The target is cysteine dioxygenase from Salibacter, or possibly one domain of it.

Target sequence: MAKINNLKDLVKELERGPVYDTYGSILKNIDIDIKECEPYCTWNDDRHTRNRIFRNGGFELMLTCIKPGQATAIHNYGHQQGWAYIIQGELTEVKYSGGESTGDVAEVYRNKLKKGEMTYINDYEGMHQFVNESDKPVIALHLFVEPFEYWKAFNTESGAFEDVKSVYDSDHTAEFES

Starting binder sequence: MLKLSEEELKEVVEYFVPILEIIKKIAKNPEEYKEKVSLLYLAQVKIYGNDVDAQEITGKIMRKAEKIVEEREK

Co-folded model of the target and the binder:
Amino acid sequence: MAKINNLKDLVKELERGPVYDTYGSILKNIDIDIKECEPYCTWNDDRHTRNRIFRNGGFELMLTCIKPGQATAIHNYGHQQGWAYIIQGELTEVKYSGGESTGDVAEVYRNKLKKGEMTYINDYEGMHQFVNESDKPVIALHLFVEPFEYWKAFNTESGAFEDVKSVYDSDHTAEFES
Amino acid sequence: MLKLSEEELKEVVEYFVPILEIIKKIAKNPEEYKEKVSLLYLAQVKIYGNDVDAQEITGKIMRKAEKIVEEREK
Repeated sequence: MAKINNLKDLVKELERGPVYDTYGSILKNIDIDIKECEPYCTWNDDRHTRNRIFRNGGFELMLTCIKPGQATAIHNYGHQQGWAYIIQGELTEVKYSGGESTGDVAEVYRNKLKKGEMTYINDYEGMHQFVNESDKPVIALHLFVEPFEYWKAFNTESGAFEDVKSVYDSDHTAEFES
Repeated sequence: MLKLSEEELKEVVEYFVPILEIIKKIAKNPEEYKEKVSLLYLAQVKIYGNDVDAQEITGKIMRKAEKIVEEREK
């Protein structure tokens, strides 16, 4: 089977697919060169970036750009499921148990994802974080099914759980609309 | 890719149902239920590691079992 090698074809294939049963298999069939992603990447010295490629009522596709030492919040997925695929670099995934009832979070599982590797993310995981523990930049492609606007984050300094609204550093949805 | 026959899937789902029913009975509230179920899921992930196919089928099994538990309530 021919691999999907560009973002426009990926978006078209995702638009054709059913909501849950085929999304992961579509993403497992990609081979996207960093050159396809670079035009949509933004970089910030102080925090990772979130760069939306396309969103509709059924799914959201975005790129995260994560410099060495940067991390996402420790957060949940609000009854959603998703996949992350590494375009470039090496990204650490940390999965946590706990939550508001327990009043804390604890690391349960840690894995390192290299270029071409992916992970599945769902609401059963509780809390989750991506961390760039390497000395090179990371570009990751994220697919979320039934996209959400609010999620819960754990603030490690305050020890409090916070409602956070999704914020994007760039949004290219209009470019990918047909 | 990890596949289960329809019969195998149904059998595994049925094994999870009583586990989830017990967790629901002992949990003090929906948040604690979710936290306990999350730990059950993460224990399985820890066993097989970063196997996306296994993660997907595990999630599917647990979601199906939860629907059965919900249907049995009242």

All structures and binding outcomes described here are predicted by computation rather than measured.

The first design introduces p.Lys34Arg, p.Ser38Ala, p.Val45Ile and p.Ile47Lys into the binder's second helix and is predicted to bind better. Ala38 trades hydrogen bonds to the target's backbone for packing against its Glu125. Arg34 gives up a salt bridge to target Asp123, Ile45 loses its predecessor's packing on target Lys95 and Tyr109, and position 47 makes no lasting contact. These mostly diminished contacts do not explain the gain, but all four mutations are carried forward.

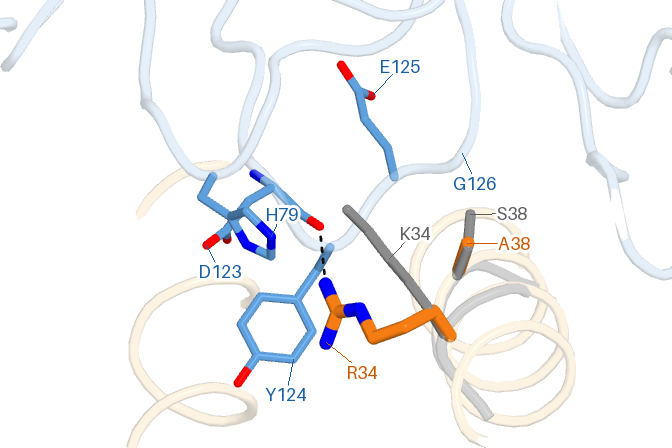
Binder mutations p.Ser38Ala and p.Lys34Arg near target Asp123, Tyr124, Glu125 and Gly126, with old side chains gray, new ones orange and target residues blue. These views use one predicted model apiece and draw its polar contacts as dashes; only those that persist from model to model count as bonds in the text.

Adding p.Glu31Gln, p.Leu39Met, p.Leu42Phe and p.Glu66Asp weakens the modelled interaction, and the set is dropped. Gln31 removes a like-charge clash with target Glu100, and Phe42 spreads across more of the target's strands, while Met39 and Asp66 change little. However, binder Glu35 loses its hydrogen bonds to target Thr102, which may outweigh the added packing.

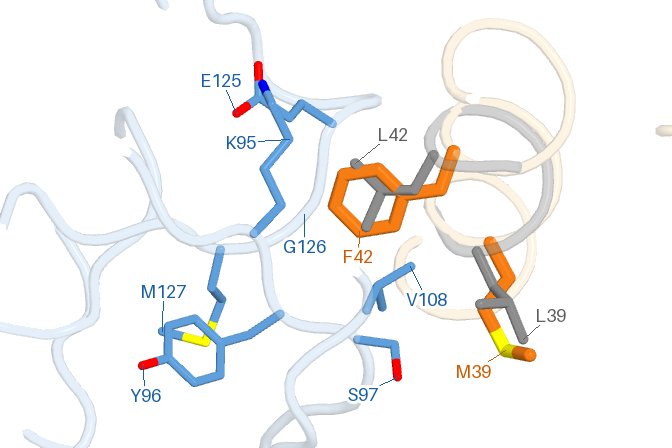
Mutations p.Leu42Phe and p.Leu39Met beside target Lys95, Ser97, Val108 and Glu125.

With p.Glu32Trp, p.Arg34Trp, p.Glu56Phe and p.Lys60Glu, predicted affinity decreases sharply, and no reliable bound arrangement emerges. Binder positions 32, 34 and 60 only brushed the target, but Glu56, on the third helix, formed a salt bridge with target Lys28 and a hydrogen bond with Trp83. Phenylalanine can supply neither, making it a plausible contributor.

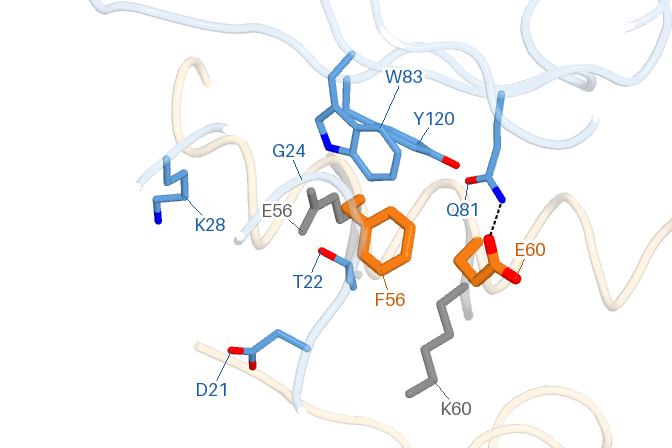
Mutations p.Glu56Phe and p.Lys60Glu with target Asp21, Lys28, Trp83 and Tyr120.

The pair p.Ile45Thr and p.Gly59Ala comes out ahead in the prediction and becomes the best design so far. Where isoleucine hardly reached the target, the hydroxyl-bearing Thr45 hydrogen-bonds to its Tyr109. Ala59 adds a methyl group that rests on target Tyr120, and alanine generally favors a helix more than glycine does. Either mutation could account for the gain.

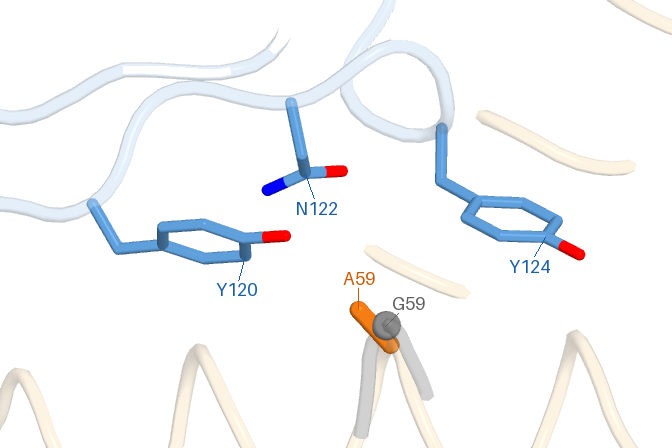
Mutation p.Gly59Ala near target Tyr120, Asn122 and Tyr124.

Next, p.Asn50Gly with p.Glu66Asp is expected to enhance affinity, and both are kept. Gly50, in the loop between the binder's second and third helices, sheds asparagine's packing on target Asn111 and Leu113 and its hydrogen bond to Glu117. The shorter Asp66 still bonds to target Tyr124. Elsewhere, binder Arg34 settles against that tyrosine and binder Gln55 bonds to target Lys95, though other hydrogen bonds disappear. Glycine's flexibility may let the helices seat differently, but its effect is not isolated.

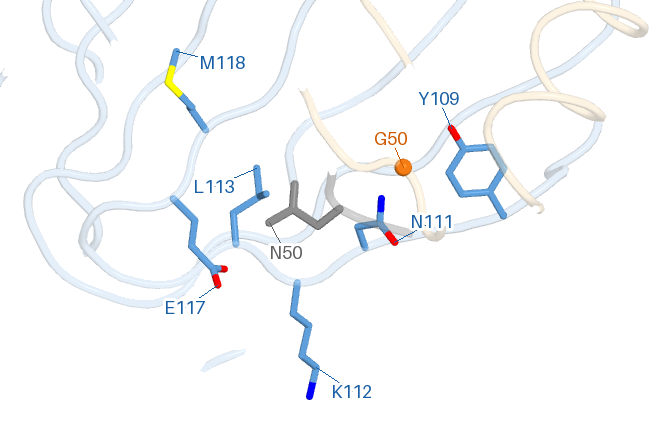
Mutation p.Asn50Gly among target Tyr109, Asn111, Leu113 and Glu117.

A design carrying p.Glu32Lys, p.Tyr41Lys, p.Lys46Glu and p.Glu56Arg is predicted to bind far worse and cannot be placed with confidence. It removes the binder's Tyr41 ring from target Asn122, Tyr124 and Glu125, and reverses the charge of Lys46, which bonded to the backbone of target Val108. Arg56 would also bring positive charge toward target Lys28. Any of these could be costly.

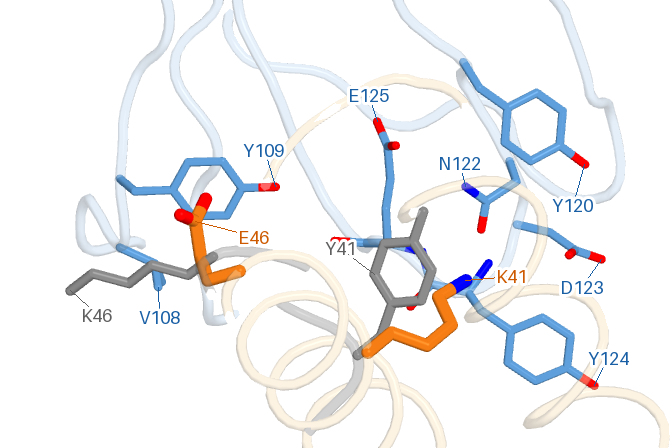
Mutations p.Tyr41Lys and p.Lys46Glu, overlaid on the earlier pose, with target Val108, Tyr109, Asn122 and Tyr124.

The modelled interaction also gets much weaker with p.Asn29Ser, p.Glu35Lys, p.Met62Phe and p.Arg63Tyr, leaving the binder's position uncertain. Binder Glu35 had accepted hydrogen bonds from the backbone of target Glu100, Ser101 and Thr102, a role lysine's side chain cannot fill. Tyr63 forfeits a salt bridge to target Asp123, and Phe62 puts a rigid ring where methionine met target Tyr124. Binder Asn29 was peripheral.

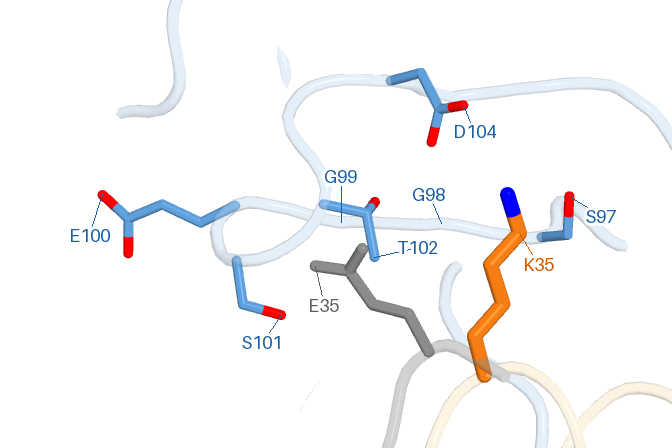
Mutation p.Glu35Lys at the target loop spanning Gly98 to Thr102.

Combining p.Ile22Glu and p.Ile61Leu is expected to reduce affinity, so neither is retained. These positions, in the binder's first and third helices, make no persistent target contact. Even so, binder Arg34 loses its packing on target Tyr124, and binder Gln55 switches partners. Replacing a hydrophobic residue with a charged one may disturb how the helices pack together.

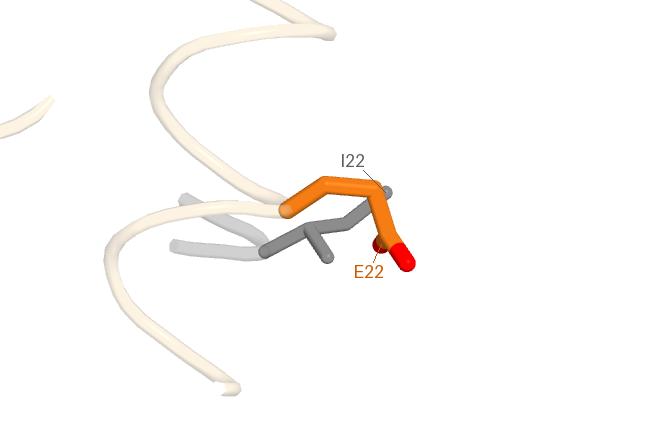
Mutation p.Ile22Glu, with no target residue near enough to be drawn.

The design with p.Asn29Tyr, p.Glu35Thr, p.Tyr41Met and p.Ala59Gln falls far behind in the prediction, without a dependable pose. Threonine is probably too short to reproduce Glu35's bonds to the target loop, and methionine lacks Tyr41's ring and hydroxyl. The binder also gains bulk at position 59, against target Asn122, and at the marginal position 29.

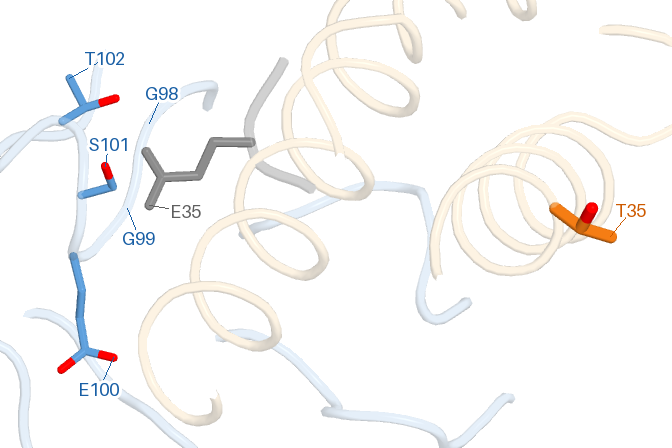
Mutation p.Glu35Thr, superimposed on the earlier pose, beside target Gly98 to Thr102.

Predicted affinity is essentially unchanged by p.Leu20Met and p.Met62Ile, and the best design so far stands. Binder position 20 has no steady target partner, while Ile62 packs on target Tyr124 as methionine did. Another aliphatic side chain appears adequate here, despite some lost packing at binder Tyr41 and Leu42.

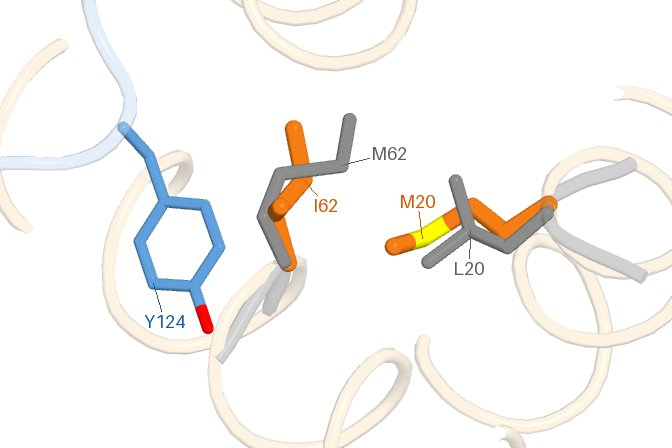
Mutations p.Met62Ile and p.Leu20Met, shown with target Tyr124.

Together, p.Arg34Val and p.Tyr41Phe greatly decrease predicted affinity, and no convincing complex forms. In the best design so far, Arg34 bonds to the backbone of target Asp123 and lies against Tyr124, a reach that valine lacks. Phe41 keeps the ring but loses the hydroxyl available to bond with target Asn122. The two losses cannot be separated.

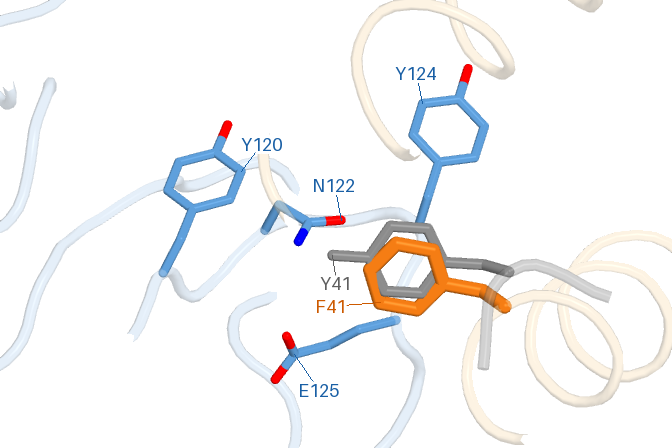
Mutation p.Tyr41Phe, overlaid on the earlier pose, with target Asn122, Tyr124 and Glu125.

With p.Tyr15Ile and p.Leu42Ile, the binder is predicted to bind worse. Ile42 still touches target Lys95 and Tyr109 but no longer packs on Val108 or Glu125, and binder Thr45 loses its bond to target Tyr109. Since the design containing Phe42 also fell behind, leucine's shape may suit this site, although an indirect effect from position 15 in the first helix remains possible.

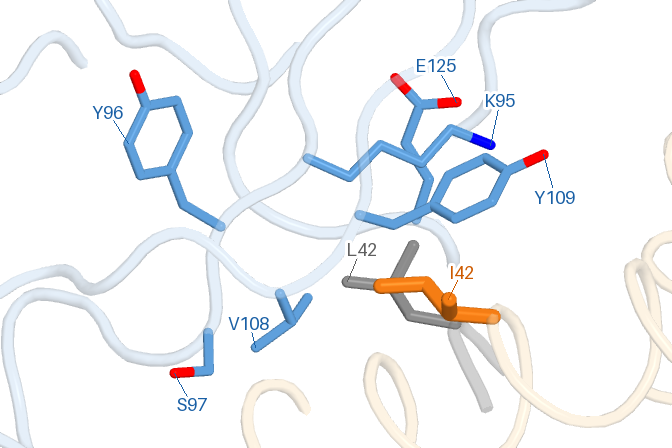
Mutation p.Leu42Ile near target Lys95, Val108, Tyr109 and Glu125.

The mutations p.Val12Leu and p.Leu20Met leave the modelled interaction about as strong as before and are not adopted. Both are conservative hydrophobic exchanges in the binder's first helix, without sustained target contact, and the interface adjusts only modestly.

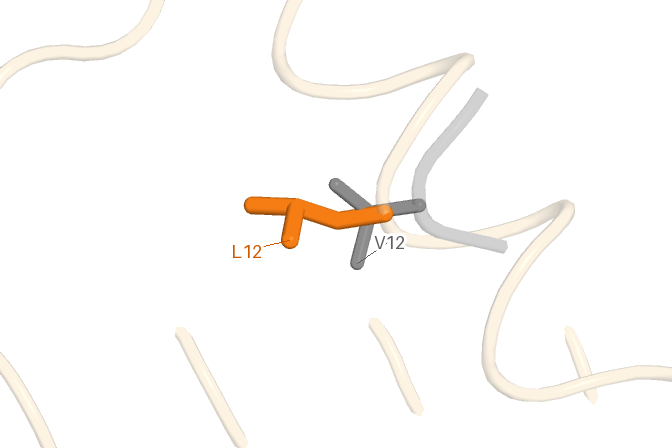
Mutation p.Val12Leu, with no target residue close enough to show.

Introducing p.Glu32Asn and p.Arg34Met is expected to reduce affinity severely, with no trustworthy placement of the binder. Methionine is long but cannot replace arginine's hydrogen bond to the backbone of target Asp123. Binder Glu32 merely grazed target Ser101, so Arg34 is the likelier cause, although every design that alters Glu32 also fares very poorly in the prediction.

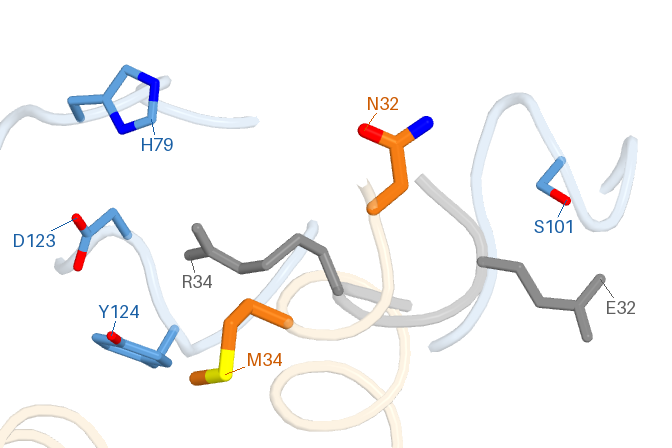
Mutations p.Arg34Met and p.Glu32Asn, laid over the earlier pose, with target Ser101, Asp123 and Tyr124.

The combination p.Lys46Arg, p.Glu56Gln, p.Ala59Val and p.Asp66Thr comes out behind in the prediction. The binder shifts, with Arg46 forming salt bridges to target Glu93 and Glu125 while approaching the like-charged Lys95, and Val59 packing more widely. Meanwhile, Gln56 loses the bonds to target Lys28 and Trp83, and Thr66 disengages from target Tyr124. The new contacts apparently fail to make up for those surrendered.

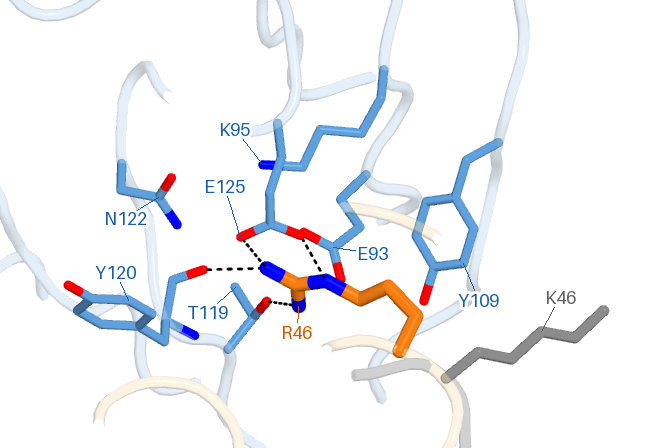
Mutation p.Lys46Arg, with the old binder laid onto the new pose, among target Glu93, Lys95, Tyr109 and Glu125.

The best design overall therefore carries p.Lys34Arg, p.Ser38Ala, p.Val45Thr, p.Ile47Lys, p.Asn50Gly, p.Gly59Ala and p.Glu66Asp. It is predicted to bind far better than the starting binder, with a confidently modelled interface.

Final binder sequence: MLKLSEEELKEVVEYFVPILEIIKKIAKNPEEYREKVALLYLAQTKKYGGDVDAQEITAKIMRKADKIVEEREK

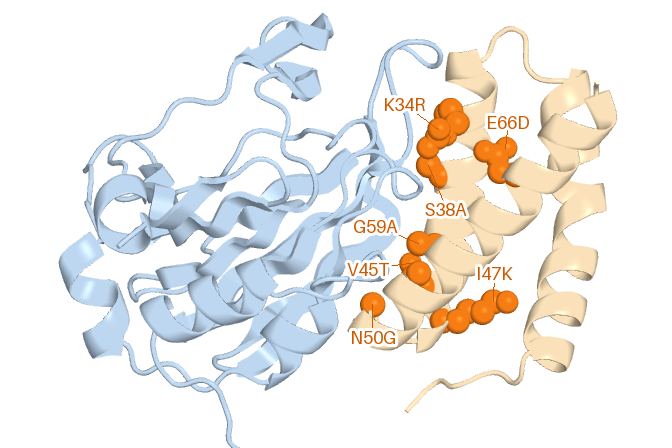
The final complex, with the target pale blue, the binder pale orange and side chains that differ from the start as orange spheres.

Because mutations arrive in groups, the preferences at single positions are inferences. On the binder's second helix, the predictions favor a carboxylate at 35 to accept hydrogen bonds from the target's Glu100 to Thr102 loop, arginine at 34 beside target Asp123, and tyrosine at 41 against target Asn122 and Tyr124. They also favor leucine at 42, threonine at 45 and lysine at 46, all meeting target Tyr109.

On the third helix, the favored residues are acids at 53 and 56 facing target Lys28, with an aliphatic residue at 62, arginine at 63 and an acid at 66 surrounding target Tyr124. Small residues suit binder positions 38 and 59, as does glycine at loop position 50. The predictions argue against reversing interface charges, replacing Arg34, Glu35, Tyr41 or Glu56, and adding bulk at the expense of established polar bonds. Away from the interface, they tolerate conservative exchanges at 12 and 20 but caution against charging a hydrophobic position such as 22.